# Design review: an antibody Fv against cytochrome c oxidase subunit 6B1

The target was bovine cytochrome c oxidase subunit 6B1, a small subunit of the last enzyme in the mitochondrial respiratory chain. The site comprised a helical surface, bearing both acidic and basic residues, and the adjoining C-terminal loop.

Target sequence: AEDIQAKIKNYQTAPFDSRFPNQNQTRNCWQNYLDFHRCEKAMTAKGGDVSVCEWYRRVYKSLCPISWVSTWDDRRAEGTFPGKI

Starting Fv: VH: QVQLVQSGAEVKKPGASVKVSCKASGYSLTTSVIHWVRQAPGQGLEWMGRIFFYDGRTKYAPRLQDRVTMTRDTSTSTVYMELSSLRSEDTAVYYCARELYGAIGYWGQGTTVTVSS VL: DVVMTQSPLSLPVTLGQPASISCKSSQSVLNSAGTNRLNWFQQRPGQSPRRLIYEASKRDSGVPDRFSGSGSGTDFTLKISRVEAEDVGVYYCMQQFGGPPTFGQGTRLEIK

Backbone model:
């Protein structure tokens, strides 16, 4: 199983690659959206503190276009989201 | 434990509106998806719509979308469902339910709404 | 809308014996991530529904292991290995894939 605490810490310090800003932001956006929801599911399942997942939410809120997040939120609620959570 | 506590029973006349509240306690509100489902006496379950708590965006069942409104109040951890132009066939128990693991999972205690002449 | 069809609609069972409930959907509920978007709920008399199974086969926390779910795509089954008195109630399947969530008609489980 992933170490959520280590992943949160490492992601907070990761450098932003300005050479490929759109491709990096897209991959980072998607991965942080996934990581947030996976973290929340894992913490909820074990009765843990879901606030440890907040870093992922802040990052994807910052990087993702609002329209992508809205679409992905709708797809998760409808069960059509393409990522495994 | 997470609880969803709904407002009390309502008796209404046809043509009126009803607004049912659903207050969450014991959990974070930021990613909650709250659904509303109703159950007419002796009948099965009918989905009415859902609301994302953090931003208030909604989706409604097509057959109800002209009459249903869902809202939320972040300061009180409460969601609301309002159904207008009530008919006798709207007599039902109305449930709010929170998603768990991406699907309807945890249910409130239900609110009986009776619409009678 | 996706139509969910349960059988049987009435299920009298002797205490301690197994019970099995079928749920069929009018369209596949297997999403592109490989997850079956199928849930089972129990509604005891006078109570709100309680989820037993999500993703077709995963038990929620606190659900006894005598409850199990199986199936994929359009055909699903809820099994109770040994029925207890507390299992009396109505059981619903529900899909949550693509459009409005829809429920089966319900299966009333009774002790005979």
């Amino acid at each position: 199983a992933e170490d959520i605490q280590a992943k949160i810490k490492n992601y907070q310090t990761a450098p932003f690659d300005s050479r490929f800003p759109n491709q990096n932001q897209t991959r980072n956006c998607w991965q942080n959206y996934l990581d947030f929801h996976r973290c929340e599911k894992a913490m909820t399942a074990k009765g843990g503190d879901v606030s440890v997942c907040e870093w992922y939410r802040r990052v994807y809120k910052s990087l993702c276009p609002i329209s992508w997040v809205s679409t992905w939120d709708d797809r998760r609620a409808e069960g059509t989201f393409p990522g495994k959570i | 434990q997470v609880q969803l506590v709904q407002s009390g029973a309502e008796v209404k006349k046809p043509g009126a509106s009803v607004k049912v509240s659903c207050k969450a306690s014991g959990y974070s509100l930021t990613t909650s998806v709250i659904h509303w489902v109703r159950q007419a006496p002796g009948q099965g379950l009918e989905w009415m719509g859902r609301i994302f708590f953090y931003d208030g965006r909604t989706k409604y069942a097509p057959r109800l979308q002209d009459r249903v409104t869902m809202t939320r109040d972040t300061s009180t951890s409460t969601v609301y469902m309002e159904l207008s132009s009530l008919r006798s066939e709207d007599t039902a128990v109305y449930y709010c339910a929170r998603e768990l693991y991406g699907a309807i999972g945890y249910w409130g205690q239900g609110t009986t709404v009776t619409v009678s002449s | 809308d996706v139509v969910m069809t349960q059988s049987p609609l009435s299920l009298p069972v002797t205490l301690g014996q197994p019970a099995s409930i079928s749920c069929k959907s009018s369209q596949s509920v297997l999403n592109s991530a490989g997850t079956n978007r199928l849930n089972w709920f129990q509604q005891r008399p006078g109570q709100s529904p309680r989820r037993l199974i999500y993703e077709a086969s995963k038990r929620d926390s606190g659900v006894p292991d005598r409850f199990s779910g199986s199936g994929s795509g359009t055909d699903f089954t809820l099994k109770i290995s040994r029925v207890e008195a507390e299992d009396v109630g109505v059981y619903y399947c529900m899909q949550q894939f693509g459009g409005p969530p829809t429920f089966g008609q319900g299966t009333r489980l009774e002790i005979k």

Binder residues carry H: for the heavy chain or L: for the light chain, and target residues have no prefix. Numbering is sequential along each chain and follows no antibody scheme. Every structure and outcome here reflects a computed view of the interface, and none was measured in a lab. Each design was compared with its parent, the best design up to that point.

## 1. H:S28T and L:A33E

In the starting Fv, H:S28 in CDR-H1 grazed V50, and L:A33 in CDR-L1 rested against K84. The bottom line on this pair was no real change in predicted binding, and the parent was kept.

The variant could not be placed reliably on the target, so there was no telling whether the glutamate paired with K84.

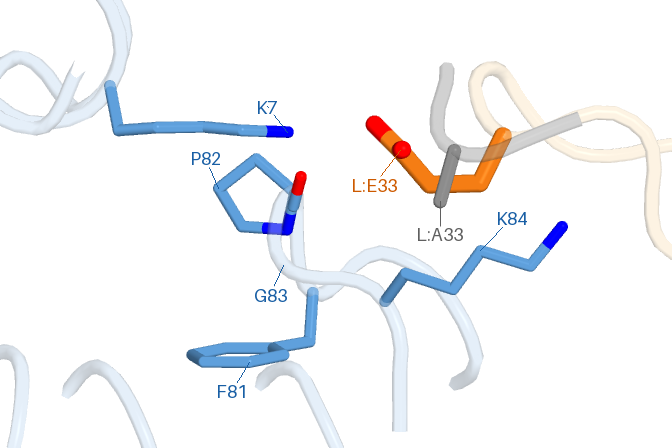
L:A33E is shown with target K7 and F81 to K84, with the old side chain gray, the new one orange and target residues blue. Throughout, dashed lines are the polar contacts of just the one model drawn; the text follows the consensus of the predictions, so the two can differ.

## 2. L:G34Q and L:Q96H

L:G34 in CDR-L1 just reached K84, while L:Q96 in CDR-L3 hydrogen-bonded to the A77 backbone. The variant's modelled binding paralleled the parent's, and neither change was retained.

Histidine preserved the backbone bond, suggesting that either polar side chain could serve there, and L:Q34 remained marginal. L:T35 gained a hydrogen bond to K84, perhaps offset by H:T31 losing F36 and E40.

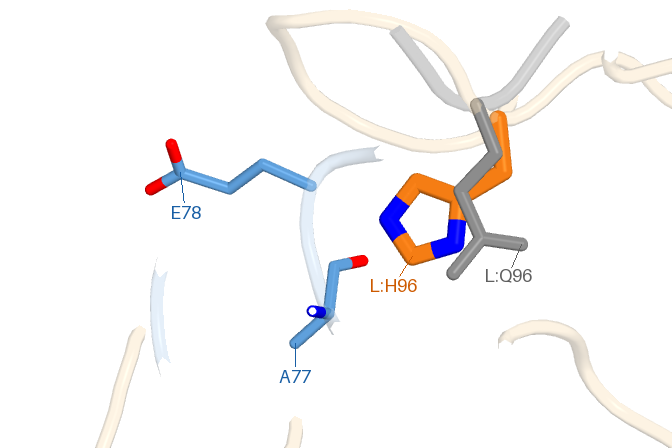
L:Q96H is shown with target A77 and E78.

## 3. H:F52H, H:E99Q and L:F97L

H:F52 in CDR-H2 lay against D73, D74 and A77, and H:E99 in CDR-H3 brushed A77. L:F97 in CDR-L3 covered G79 and T80 and shared a backbone hydrogen bond with E78. When these changes went into the binder, predicted affinity rose, and this design became the parent.

H:H52 still packed against both aspartates and added a hydrogen bond to D74. H:Q99 settled on A77, and H:R50 gained packing with A77 and E78, although L:L97 kept only G79. A polar ring and one less negative charge plausibly suited this acidic helix, but no single change could be credited.

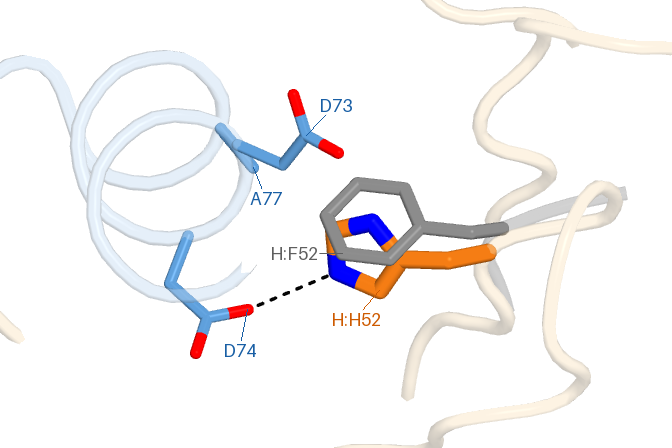
H:F52H is shown with target D73, D74 and A77.

## 4. H:Q99V, H:G102Y and L:Y54G

In CDR-H3, H:Q99 sat against A77 and H:G102 skimmed R76 and A77. The framework residue L:Y54 lightly touched K41. With these changes made, computed binding stayed put, as did the parent.

H:Y102 leaned on K41, while H:V99 and L:G54 had no lasting contact. H:V33 picked up A77 and H:Y54 bonded to D73, but H:R50 lost its salt bridge to D74. The gains and losses may have cancelled.

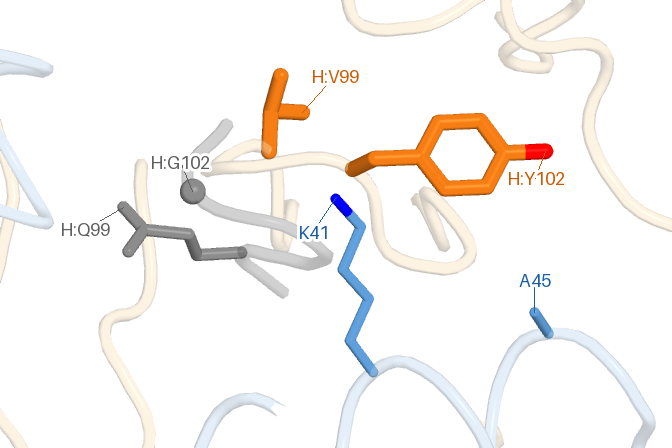
H:G102Y and H:Q99V are shown with target K41 and A45, with the old binder laid onto the new pose.

## 5. H:L100Y and L:R37A

H:L100 in CDR-H3 contacted T44, and L:R37 in CDR-L1 contacted G79. For this variant, binding was expected to be on par with the parent's, and it was set aside.

Neither new residue held on to the target, and the salt bridge from L:E55 to K41 disappeared. CDR-H1 gained packing against V50, R57 and A77, which may have compensated.

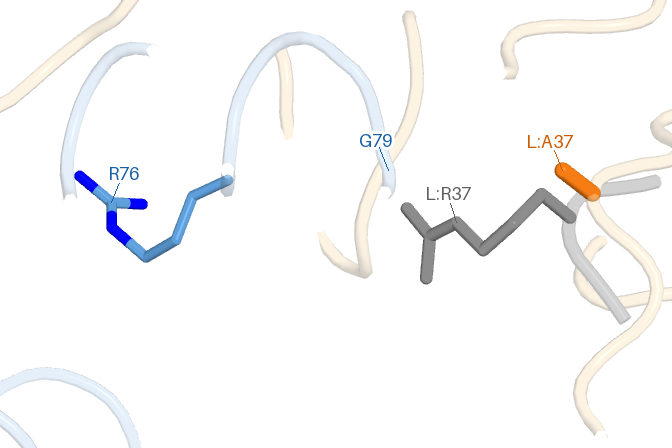
L:R37A is shown with target R76 and G79.

## 6. H:Q99S and L:L97Y

In the parent, H:Q99 lay against A77 and L:L97 against G79. The bottom line on these changes was improved predicted binding, and both were carried forward.

L:Y97 spanned G79 and T80, as the original phenylalanine had. H:S99 made no persistent contact, and H:V33 took up A77. An aromatic ring probably covered the loop better than leucine, though the smaller serine may also have helped the surfaces fit.

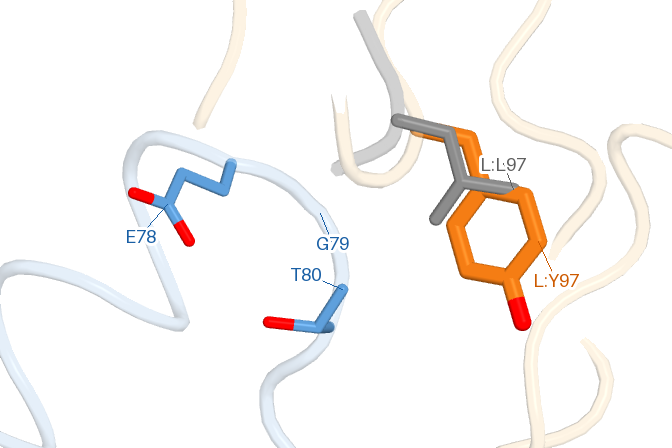
L:L97Y is shown with target E78, G79 and T80.

## 7. H:T31H, H:Y101Q and L:R37H

H:T31 in CDR-H1 touched F36, and L:R37 touched G79. H:Y101 in CDR-H3 lay across K41, T44 and A45 and hydrogen-bonded to the A45 backbone. The variant underperformed the parent in modelled binding and was dropped.

H:H31 reached F36, H37, R57 and Y60, hydrogen-bonding to H37 and Y60, and L:H37 bonded to the G79 backbone. However, H:Q101 lost A45 and H:V33 lost A77. Giving up the tyrosine's fit along the helix may have outweighed the new polar contacts, which must displace water to form.

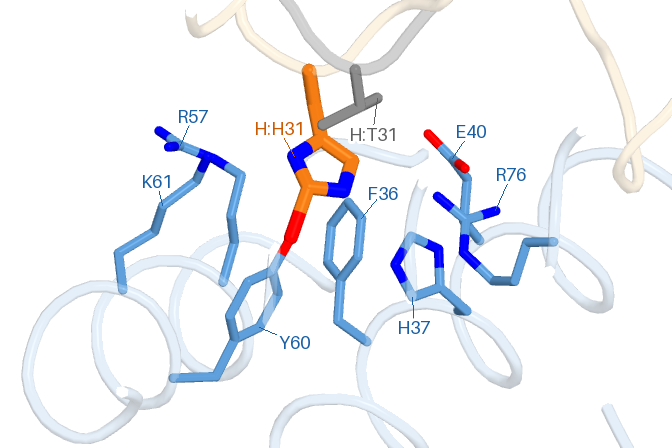
H:T31H is shown with target F36, H37, E40, R57 and Y60.

## 8. H:R50L and L:Y54L

H:R50 in CDR-H2 formed salt bridges with D74 and E78 and packed against A77 and E78, whereas L:Y54 only grazed K41. When the two leucines went in, predicted affinity fell sharply, and the parent stood.

H:L50 scarcely reached A77, L:L54 had no stable contact, and H:H52 slipped off D73. Leucine cannot pair with carboxylates, so the missing arginine was the likelier cause, especially as design 4 had tolerated the loss of L:Y54.

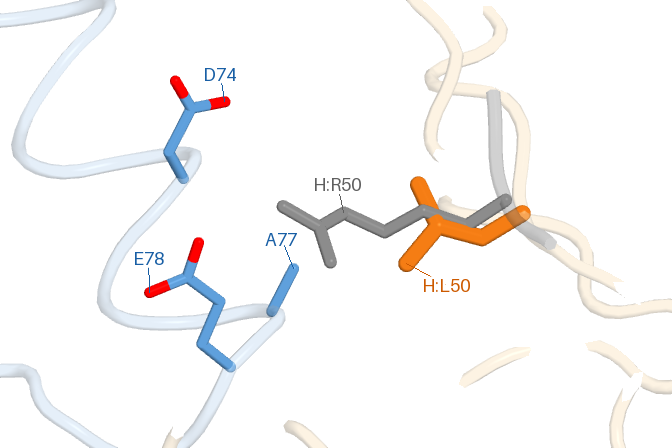
H:R50L is shown with target D74, A77 and E78.

## 9. L:R37Y and L:Y97L

Both old residues rested on G79, and L:Y97 also covered T80. With these changes made, computed binding went down steeply, and neither was kept.

No dependable pose emerged, so contacts could not explain the drop. Leucine at L:97 had served in an earlier parent, which cast some suspicion on the bulky ring at L:37 or on the combination.

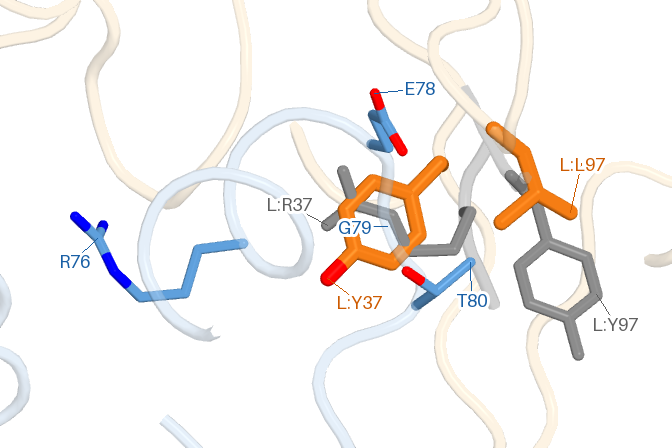
L:Y97L and L:R37Y are shown with target R76, E78, G79 and T80.

## 10. H:R50N and H:H52Y

H:R50 bridged D74 and E78, while H:H52 packed against D73 and hydrogen-bonded to D74. For this variant, binding was expected to be far weaker than the parent's, and it was discarded.

The pose was too uncertain to read. Asparagine lacks arginine's charge and reach, which offered an explanation consistent with design 8, but the larger ring at H:52 may have contributed.

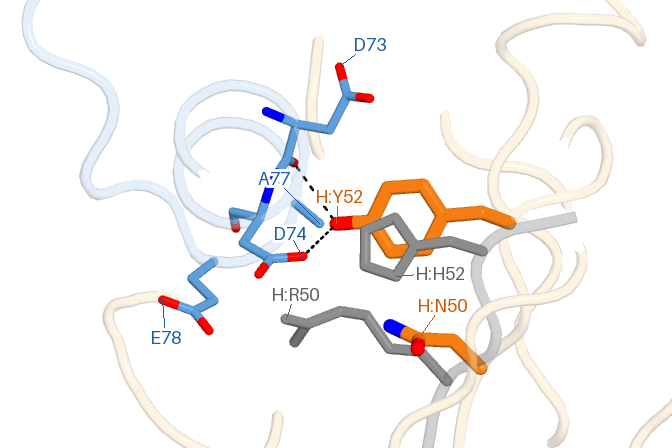
H:H52Y and H:R50N are shown with target D73, D74, A77 and E78.

## 11. H:T31Y, H:Y101E and L:G98K

H:T31 touched F36, H:Y101 covered K41, T44 and A45, and L:G98 in CDR-L3 shared a backbone hydrogen bond with E78. The bottom line on this set was much poorer predicted binding, so the parent remained.

H:Y31 spread over F36, E40, V50 and R57 and bonded to E54. L:K98 kept the backbone bond and added T80. H:E101 formed a salt bridge with K41, but L:E55 lost its own, and the glutamate left T44 and A45 behind. As in design 7, a larger H:31 accompanied the loss of H:Y101, so either could have been responsible, as could the new lysine.

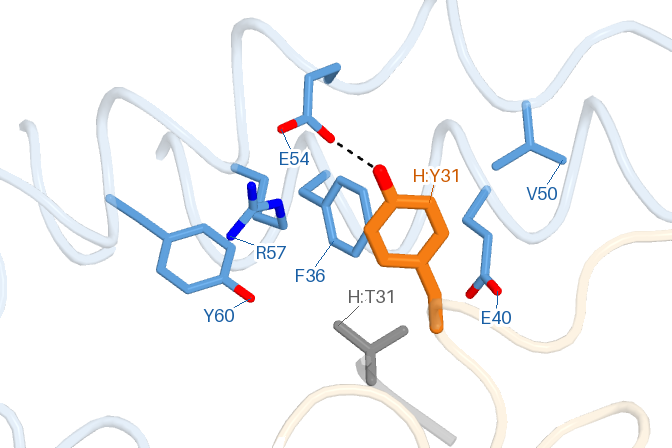
H:T31Y is shown with target F36, E40, V50, E54, R57 and Y60.

## 12. H:Y27W and L:K58Q

H:Y27 in CDR-H1 brushed V50, and L:K58 in CDR-L2 sat near the like charge of K41. The variant's modelled binding paralleled the parent's, and it was not adopted.

Neither replacement engaged the target consistently. CDR-L1 gained contacts with Y11, G83 and K84, while heavy-chain contacts with F36, S70 and A77 were lost. Any relief of charge repulsion was apparently small or offset.

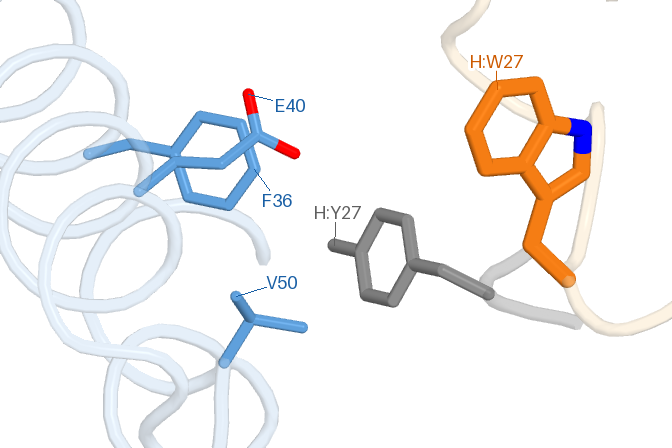
H:Y27W is shown with target F36, E40 and V50.

## 13. H:H52K and H:K59H

In CDR-H2, H:H52 engaged D73 and D74, and H:K59 formed a salt bridge with E78. When these changes went in, predicted affinity fell a long way, and the parent was retained.

H:K52 paired with D73, but H:H59 gave up E78 and only skimmed D74. H:R50 also lost its bridge to D74. The acidic patch seemed to need positive charges in particular places, and a new salt bridge did not make up for the old network.

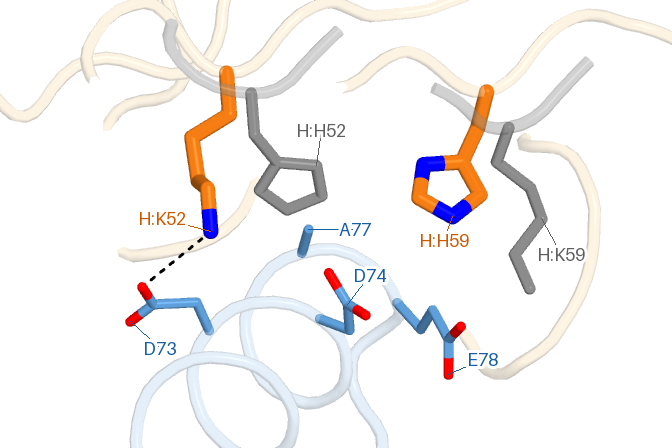
H:H52K and H:K59H are shown with target D73, D74, A77 and E78.

## 14. L:L30V and L:A33D

In CDR-L1, L:L30 had no regular target contact, and L:A33 lightly touched F81 through K84. With these changes made, computed binding went up slightly, and both were kept.

The new residues were no more engaged than the old, and L:D33 formed no salt bridge with K84. Nearby, L:N31 moved its hydrogen bond from the G79 backbone to that of F81 and packed against T80, while L:R37 lost G79 and L:E55 lost its bridge to K41. A small loop adjustment may have helped, but the contacts gave no clear explanation.

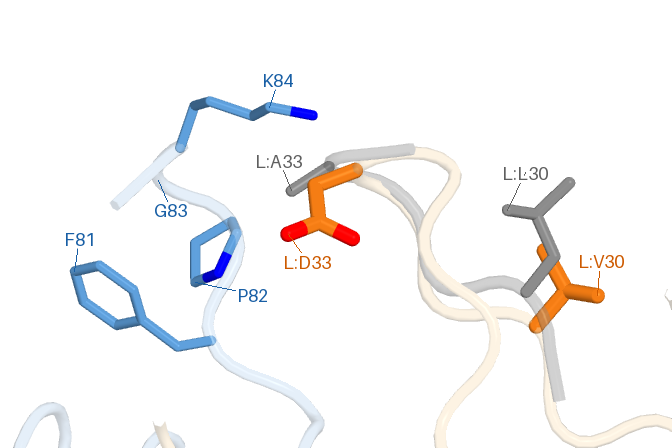
L:A33D and L:L30V are shown with target F81, P82, G83 and K84.

## The resulting Fv and what the target wants

Design 14 was the best overall, differing from the start by H:F52H, H:E99S, L:L30V, L:A33D and L:F97Y. Its predicted binding was far better than the starting Fv's, with moderate confidence in the modelled interface.

Final Fv: VH: QVQLVQSGAEVKKPGASVKVSCKASGYSLTTSVIHWVRQAPGQGLEWMGRIHFYDGRTKYAPRLQDRVTMTRDTSTSTVYMELSSLRSEDTAVYYCARSLYGAIGYWGQGTTVTVSS VL: DVVMTQSPLSLPVTLGQPASISCKSSQSVVNSDGTNRLNWFQQRPGQSPRRLIYEASKRDSGVPDRFSGSGSGTDFTLKISRVEAEDVGVYYCMQQYGGPPTFGQGTRLEIK

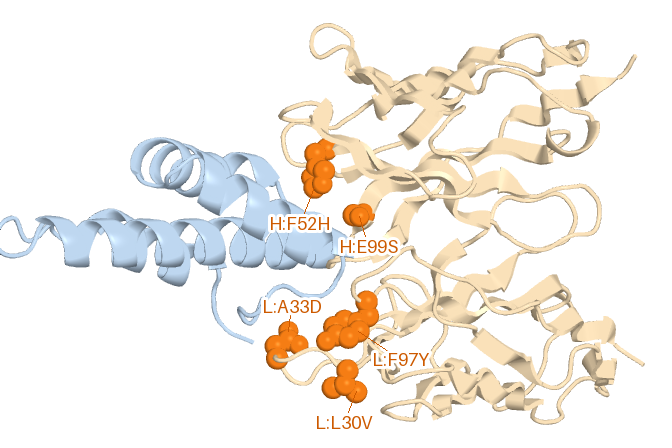
The whole final complex is shown with the target pale blue, the binder pale orange and side chains that differ from the start as orange spheres.

Above all, the predictions favored a precise match to the acidic helix bearing D73, D74 and E78. That meant arginine at H:50 and lysine at H:59 for salt bridges, supported by H:R57, and a compact hydrogen-bonding ring at H:52. They also favored a small neutral residue at H:99, tyrosine at H:101 along the K41 to A45 stretch, and tyrosine at L:97 over G79 and T80. L:N31, L:Q96 and L:G98 supplied hydrogen bonds to the target backbone.

The predictions disfavored designs that removed H:R50, rearranged the CDR-H2 charges, enlarged H:31 while replacing H:Y101, or combined L:R37Y with L:Y97L. Changes at peripheral positions such as H:27, H:28, L:34 and L:58 made little difference. Because every design combined changes, these preferences remain inferences, but preserving the central charge network and the flanking tyrosines appeared to matter more than adding contacts at the rim.